# Exploring a nanobody's interface with an ArnR1-like protein

The target is an ArnR1-like winged helix-turn-helix domain-containing protein from Candidatus Marsarchaeota group 2. The site is mostly helical and mixes charged and hydrophobic side chains from near both ends of the sequence.

Target sequence: MSVKKKRTKLDLYATILEVVRRFDGGARVTKISYGVGMPVDRLRVFLKELEQFGFLVRTTGESRETLYRVTSRGQRYLKTYWQLVGLLEPIDIHD

Starting binder, a 125-residue nanobody: QVQLVESGGGSVQAGGSLRLSCAASGNISDDEAIGWFRQGPGKEREGVASIRPYYNVAYYTDSVKGRFTISQDNAKNTIYLQMNSLKPEDTAMYFCAGWKYGVGSPRFPRNPDYWGRGTQVTVSS

All structures and binding outcomes here are computed rather than measured. Numbering runs sequentially along each chain, without an antibody scheme. Every replacement is in the binder, and each mutant is compared with its parent, the best design so far.

## Aspartate 30 to serine, asparagine 56 to aspartate

Could you check whether aspartate 30 to serine, with asparagine 56 to aspartate, gives the target a stronger partner?

Yes, a stronger partner is predicted, and it becomes the parent. In CDR1, Ser30 trades a salt bridge with target Arg21 for a hydrogen bond, keeping the backbone hydrogen bond to that residue. Position 56, in CDR2, has no lasting contact before or after. The contacts do not show which replacement helps.

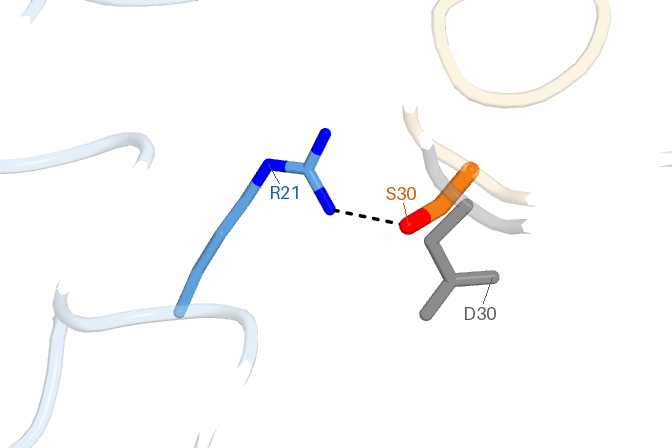
Aspartate 30 to serine beside target Arg21, with the old side chain gray, the new one orange and the target blue. Dashes in these pictures mark polar contacts in a single prediction; the discussion ignores those that don't recur across predictions.

## Arginine 107 to leucine

What does arginine 107 to leucine mean for binding?

Predicted binding is greatly reduced, and the parent stays. Arg107, in CDR3, only grazes target Gly86 and the stretch from Glu89 to Asp92, yet the mutant cannot be placed reliably on the target. Such light contacts do not explain so large a loss.

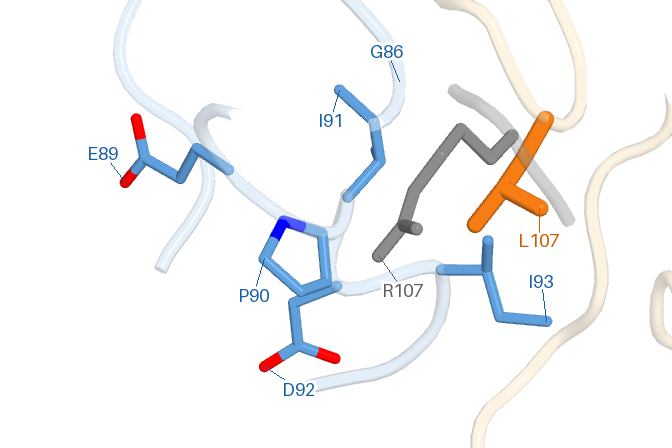
Arginine 107 to leucine near target Gly86 and Glu89 through Ile93.

## Arginine 52 to leucine, glycine 102 to serine, arginine 110 to serine

Does a mutant combining arginine 52 to leucine, glycine 102 to serine and arginine 110 to serine retain less affinity than the parent?

No, it is predicted to hold more, and all three replacements carry forward. In CDR2, Arg52 puts a positive charge near target Arg21, whereas Leu52 rests against target Trp82. In CDR3, position 102 still just brushes Trp82, and Ser110 gives up the arginine's contacts with target Asp95, including a salt bridge.

Elsewhere, binder Tyr54, Tyr101 and Val103 gain contacts with target Gln75, Arg21 and Thr15, respectively. Exchanging repulsion for hydrophobic packing plausibly helps, but no replacement is tested alone.

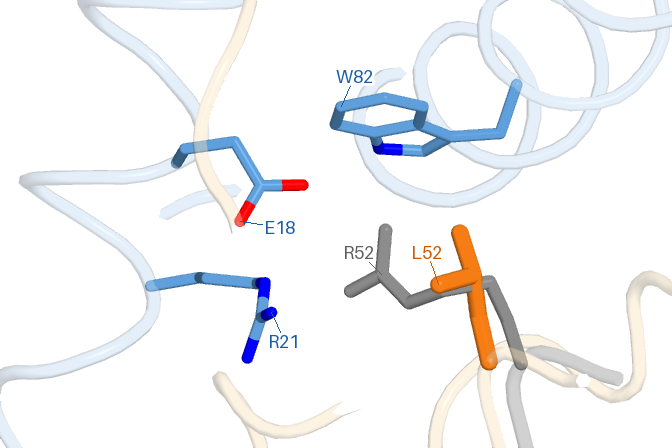
Arginine 52 to leucine among target Glu18, Arg21 and Trp82.

## Aspartate 31 to serine, tyrosine 55 to asparagine, tyrosine 59 to tryptophan

How does the nanobody bind with aspartate 31 to serine, tyrosine 55 to asparagine and tyrosine 59 to tryptophan?

It is predicted to bind far more weakly, and is set aside. In the parent, Asp31 lies against target Arg22, Tyr55 reaches from target Glu18 and Arg21 across to Leu78, Lys79 and Trp82, and Tyr59 hydrogen-bonds to the Trp82 backbone. The mutant has no dependable bound arrangement, and the loss cannot be assigned to one replacement.

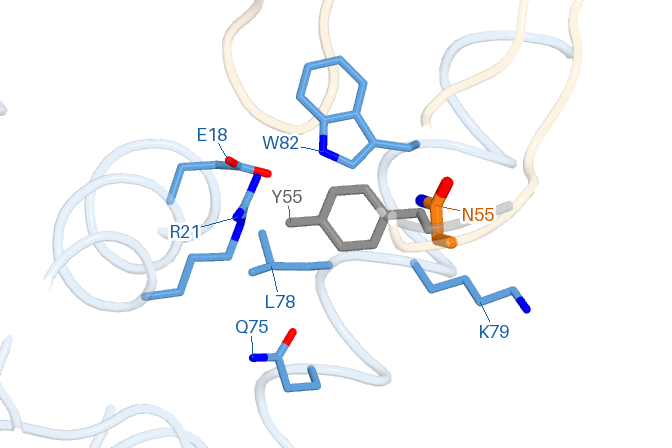
Tyrosine 55 to asparagine, laid onto the parent's pose, with target Glu18, Arg21, Leu78, Lys79 and Trp82.

## Tyrosine 101 to phenylalanine

I'm curious: does tyrosine 101 to phenylalanine leave the target bound more firmly?

No, about as firmly in the prediction, so the parent stays. This CDR3 ring still meets target Trp82, but removing its hydroxyl ends a hydrogen bond to target Arg21. Binder Asp31 also loses contact with target Arg22. Neither interaction appears decisive here.

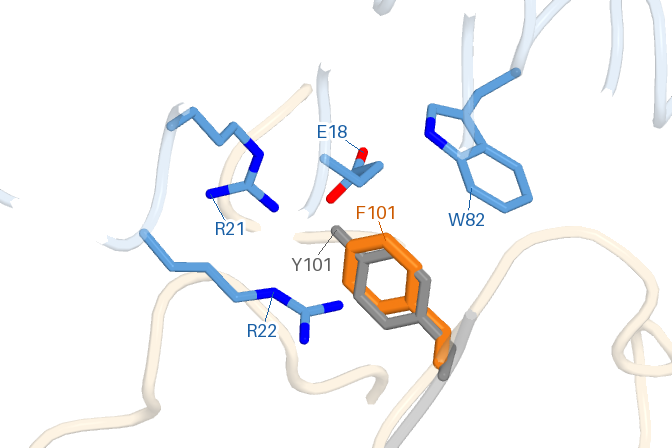
Tyrosine 101 to phenylalanine with target Glu18, Arg21, Arg22 and Trp82.

## Arginine 107 to leucine in the current parent

Should I prioritize arginine 107 to leucine now that the parent has changed?

Yes, predicted binding rises, and this mutant becomes the parent. Here Arg107 forms a salt bridge with target Glu89. Leucine loses the bridge but stays against Glu89 and adds target Val85, a suitable hydrophobic partner. The same replacement fares very badly before positions 52, 102 and 110 change, so its value depends on the surrounding sequence, perhaps through how CDR3 sits.

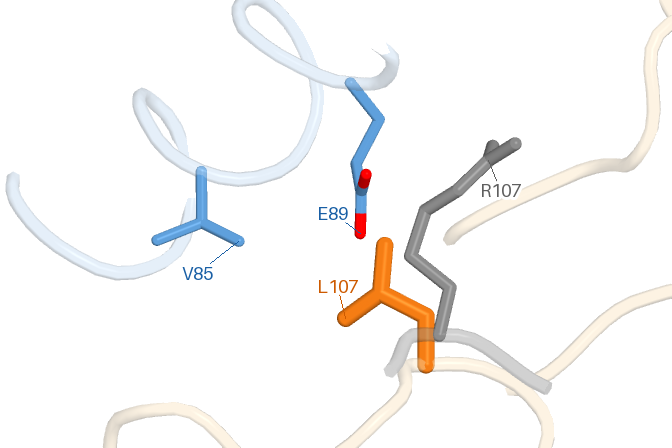
Arginine 107 to leucine beside target Val85 and Glu89.

## Tyrosine 55 to valine

Could you check whether tyrosine 55 to valine makes a stronger partner than the parent?

No, a weaker one is predicted, and Tyr55 stays. Valine keeps this CDR2 position against target Leu78, Lys79 and Trp82, but loses both packing and hydrogen bonds with target Glu18 and Arg21. Binder Val103 also loses some packing, and new backbone hydrogen bonds nearby do not compensate. Tyrosine's reach and polar tip probably let it join both sides of the site.

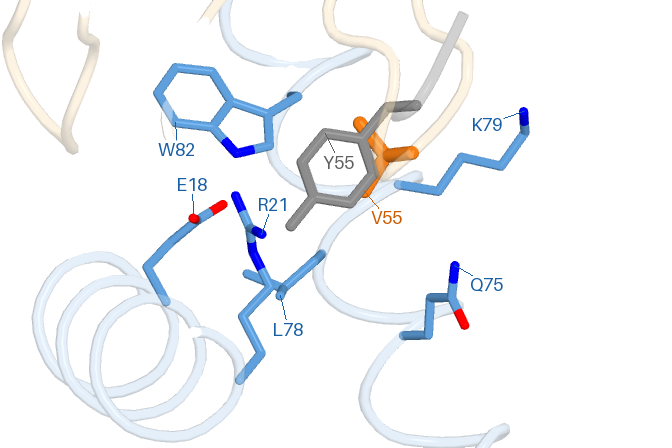
Tyrosine 55 to valine among target Glu18, Arg21, Leu78, Lys79 and Trp82.

## Leucine 52 to tyrosine, aspartate 56 to asparagine, leucine 107 to arginine

What follows from combining leucine 52 to tyrosine, aspartate 56 to asparagine and leucine 107 to arginine?

Computed binding is sharply reduced, so none is kept. Tyr52 still meets target Trp82, and position 56 remains without a stable contact. Arg107 touches target Glu89 but loses Val85. Binder Asp62 also approaches the like-charged target Asp92, and binder Val103 leaves target Asp11. Several of these changes may contribute.

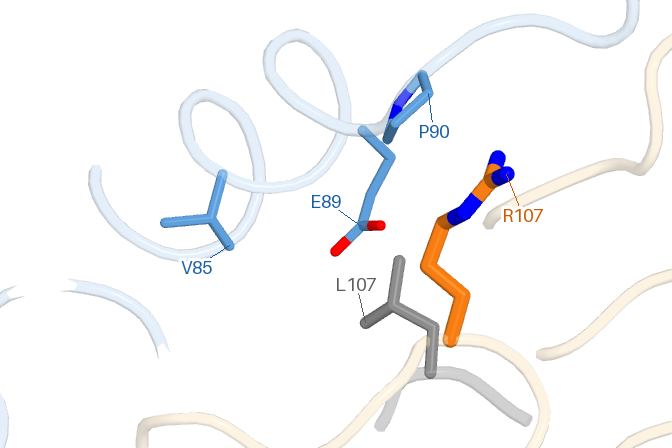
Leucine 107 to arginine near target Val85, Glu89 and Pro90.

## Valine 103 to alanine

Does the valine 103 to alanine mutant retain less affinity?

Yes, its predicted affinity is lower, and the parent stands. Val103, in CDR3, nestles among target Asp11, Ala14, Thr15, Tyr81 and Trp82. Alanine reaches only Ala14 and Tyr81, suggesting that it underfills this pocket. Binder Tyr54 and Val57 lose some packing too.

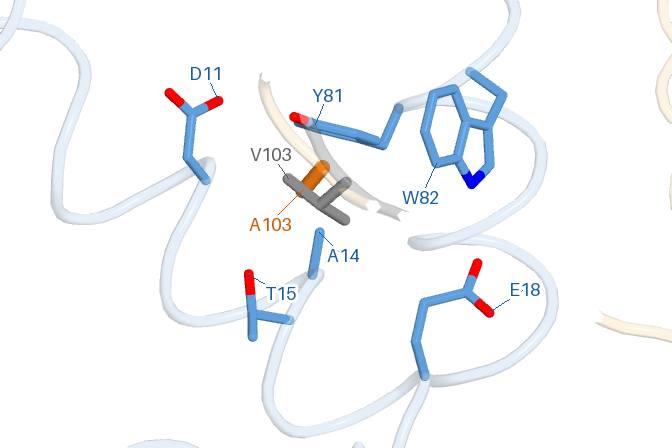
Valine 103 to alanine among target Asp11, Ala14, Thr15, Tyr81 and Trp82.

## Leucine 52 to methionine, tyrosine 54 to valine, leucine 107 to phenylalanine

How does a mutant with leucine 52 to methionine, tyrosine 54 to valine and leucine 107 to phenylalanine compare with the parent?

It is expected to bind more weakly, and is dropped. Met52 preserves contact with target Trp82, while Phe107 keeps target Val85 and exchanges Glu89 for Gly86. In CDR2, Tyr54 lies against target Arg21 and hydrogen-bonds to Gln75, whereas valine merely skims Arg21. That loss is a plausible cause, though it is not isolated.

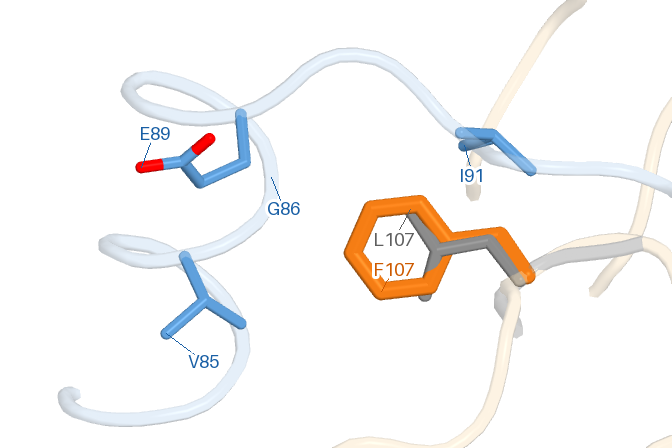
Leucine 107 to phenylalanine with target Val85, Gly86, Glu89 and Ile91.

## Aspartate 31 to arginine, leucine 107 to tyrosine

I'd appreciate your insight: do aspartate 31 to arginine and leucine 107 to tyrosine leave the target held more firmly?

No, less firmly according to the prediction, so the parent remains. Tyr107 adds hydrogen bonds to the target backbone at Val85, Gly86 and Glu89. However, Arg31 brings positive charge beside target Arg22, and binder Tyr101 loses its backbone hydrogen bond to that residue. Repulsion may outweigh the new bonds, although either replacement could be responsible.

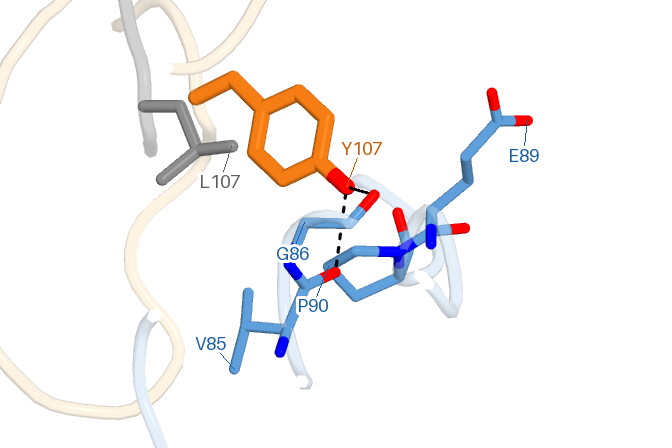
Leucine 107 to tyrosine beside target Val85, Gly86, Glu89 and Pro90.

## Aspartate 31 to glutamate, tyrosine 54 to glutamine, valine 103 to phenylalanine

Should I prioritize a binder with aspartate 31 to glutamate, tyrosine 54 to glutamine and valine 103 to phenylalanine?

No, keep the parent, because predicted binding falls steeply. Glu31 gains a salt bridge with target Arg22, but Gln54 loses target Gln75 while staying against Arg21. Phe103 keeps only target Thr15 and Tyr81 among valine's partners. Its ring may be too bulky for the pocket, though the accompanying replacements leave that uncertain.

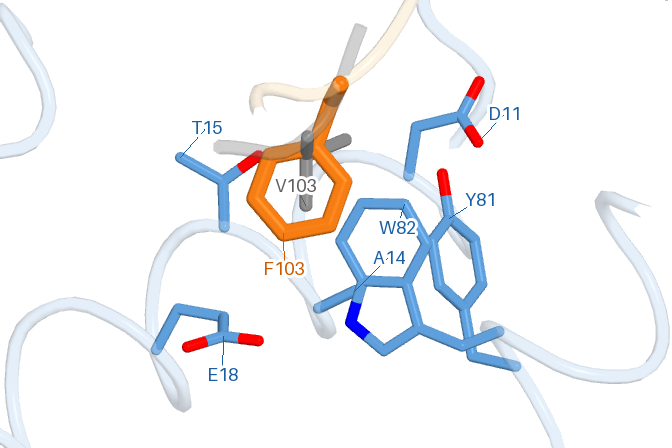
Valine 103 to phenylalanine among target Asp11, Ala14, Thr15, Tyr81 and Trp82.

## Tyrosine 101 to phenylalanine in the current parent

Could you check whether tyrosine 101 to phenylalanine gives a stronger partner with binder Leu107 in place?

No, the prediction is for a roughly equivalent one, and Tyr101 stays. The hydrogen bond to target Arg21 disappears again, while packing against target Trp82 and a backbone hydrogen bond to Arg22 persist. The hydroxyl thus seems dispensable in both parents.

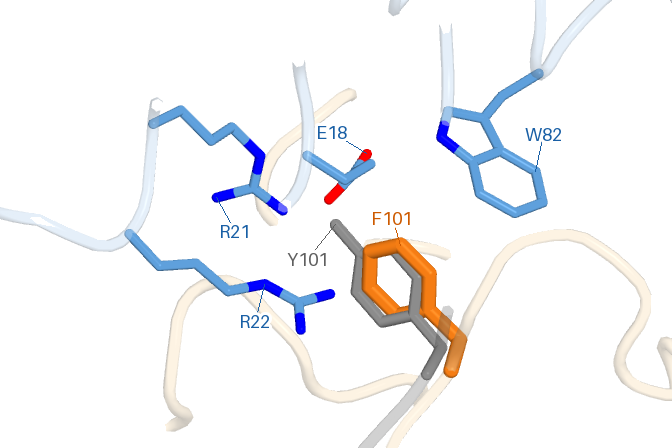
Tyrosine 101 to phenylalanine near target Glu18, Arg21, Arg22 and Trp82.

## Serine 102 to asparagine, valine 103 to isoleucine

What do serine 102 to asparagine and valine 103 to isoleucine together do to binding?

Modelled binding is essentially unaltered, and neither carries forward. Asn102 turns a glancing contact with target Arg22 into a hydrogen bond. Ile103 keeps most of valine's partners, exchanging target Asp11 for Glu18. The pocket appears to tolerate a slightly larger branched side chain, at least alongside Asn102.

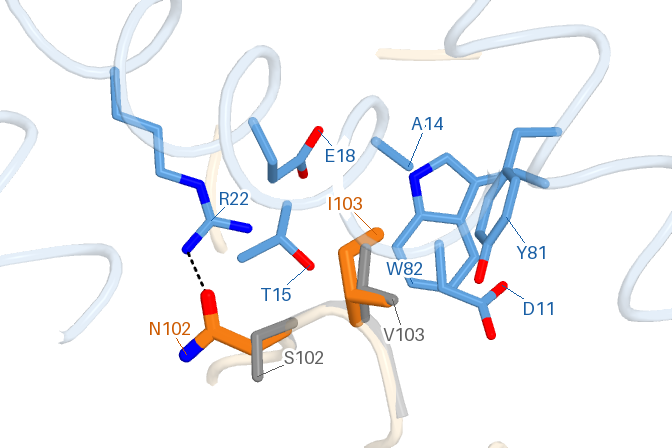
Valine 103 to isoleucine and serine 102 to asparagine with target Asp11, Glu18, Arg22, Tyr81 and Trp82.

## Tyrosine 55 to arginine

Does tyrosine 55 to arginine leave the nanobody with less affinity?

Yes, far less is predicted, and the parent is kept. Tyrosine hydrogen-bonds to target Glu18 and Arg21 while lying against Leu78, Lys79 and Trp82, but the mutant yields no trustworthy complex. Although arginine might pair with Glu18, it would probably be repelled by Arg21 and Lys79, and it lacks the aromatic ring.

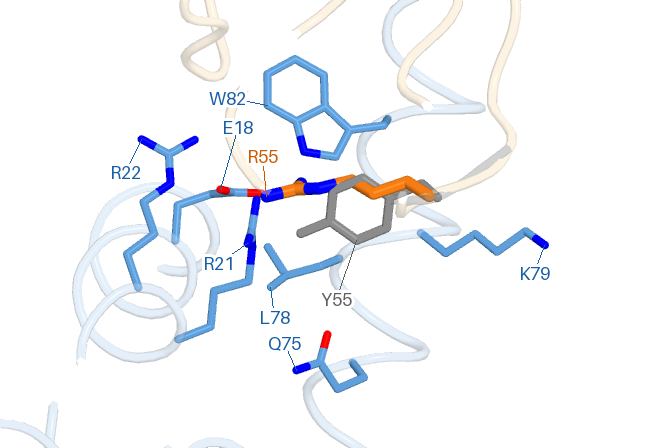
Tyrosine 55 to arginine, laid onto the parent's pose, with target Glu18, Arg21, Leu78, Lys79 and Trp82.

## Tyrosine 54 to aspartate

How does the tyrosine 54 to aspartate mutant bind compared with the parent?

Its computed binding is weaker, so Tyr54 stays. Aspartate gains a salt bridge with target Arg21 but gives up the ring's packing and the hydrogen bond to target Gln75. Binder Ser30 also loses a hydrogen bond to Arg21, and binder Leu107 leaves target Val85. A complementary charge apparently cannot make up for these losses.

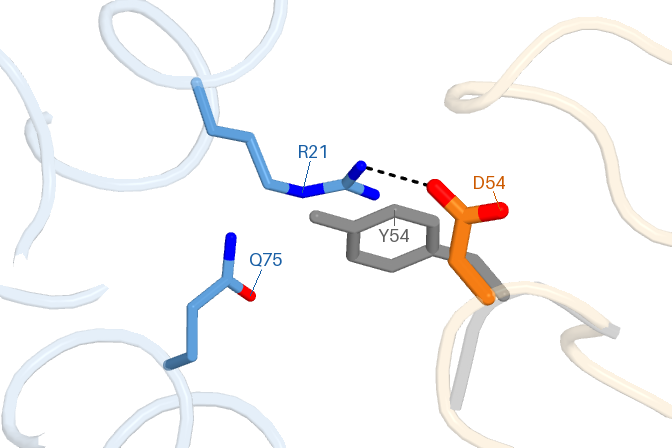
Tyrosine 54 to aspartate beside target Arg21 and Gln75.

## Tyrosine 59 to arginine

I'm curious: is the target held more firmly after changing tyrosine 59 to arginine?

No, the predicted hold is less firm, and the parent stays. Tyr59, in CDR2, hydrogen-bonds to the backbone of target Trp82 and covers Gly86. Arginine only brushes Gly86, and binder Leu107 loses target Val85. A flat ring probably suits the helix surface that glycine leaves exposed.

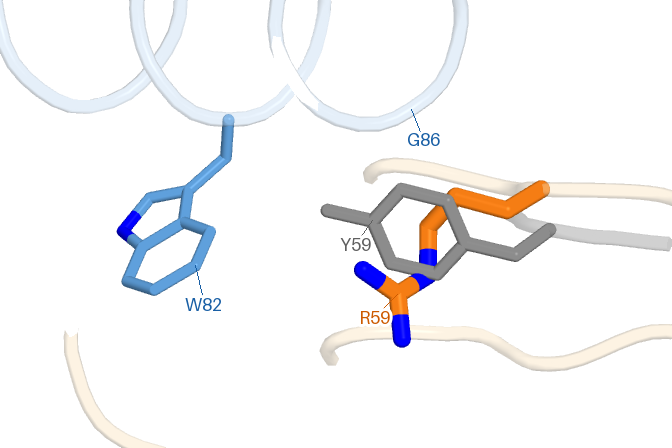
Tyrosine 59 to arginine beside target Trp82 and Gly86.

## The resulting design

The best design combines aspartate 30 to serine, arginine 52 to leucine, asparagine 56 to aspartate, glycine 102 to serine, arginine 107 to leucine and arginine 110 to serine. It is predicted to bind far better than the starting nanobody, with a confidently modelled interface.

Final sequence: QVQLVESGGGSVQAGGSLRLSCAASGNISSDEAIGWFRQGPGKEREGVASILPYYDVAYYTDSVKGRFTISQDNAKNTIYLQMNSLKPEDTAMYFCAGWKYSVGSPLFPSNPDYWGRGTQVTVSS

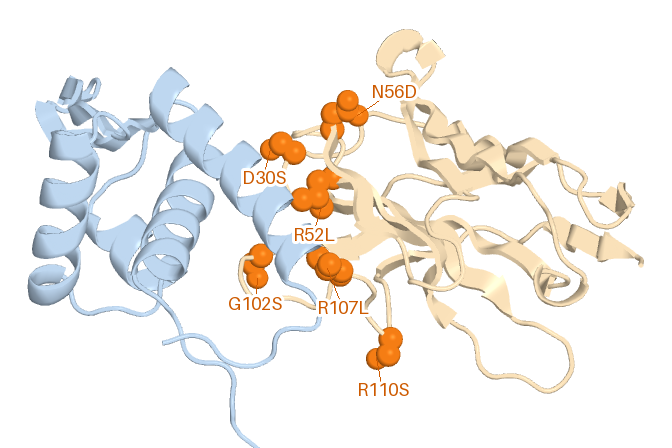
The whole final complex, with the target pale blue, the binder pale orange and side chains that differ from the start as orange spheres.

## What does this target want from a binder?

The predictions favor tyrosines in CDR2: Tyr54 against target Arg21 and Gln75, Tyr55 spanning from target Glu18 and Arg21 to Trp82, and Tyr59 over target Gly86. They also favor medium-sized hydrophobic side chains, with Val103 in the pocket by target Ala14 and Tyr81, and Leu107 against target Val85. Leu107 helps only in the parent that already carries Leu52, Ser102 and Ser110. Binder Leu52 and the ring at position 101 both meet target Trp82, and that ring can be tyrosine or phenylalanine.

The predictions argue against shrinking position 103 or giving up those CDR2 tyrosines. Less certainly, they discourage a bulky ring at 103 and positive charge near target Arg21 and Arg22. An added salt bridge or hydrogen bond is no guarantee of better predicted binding, especially when packing is lost along the way.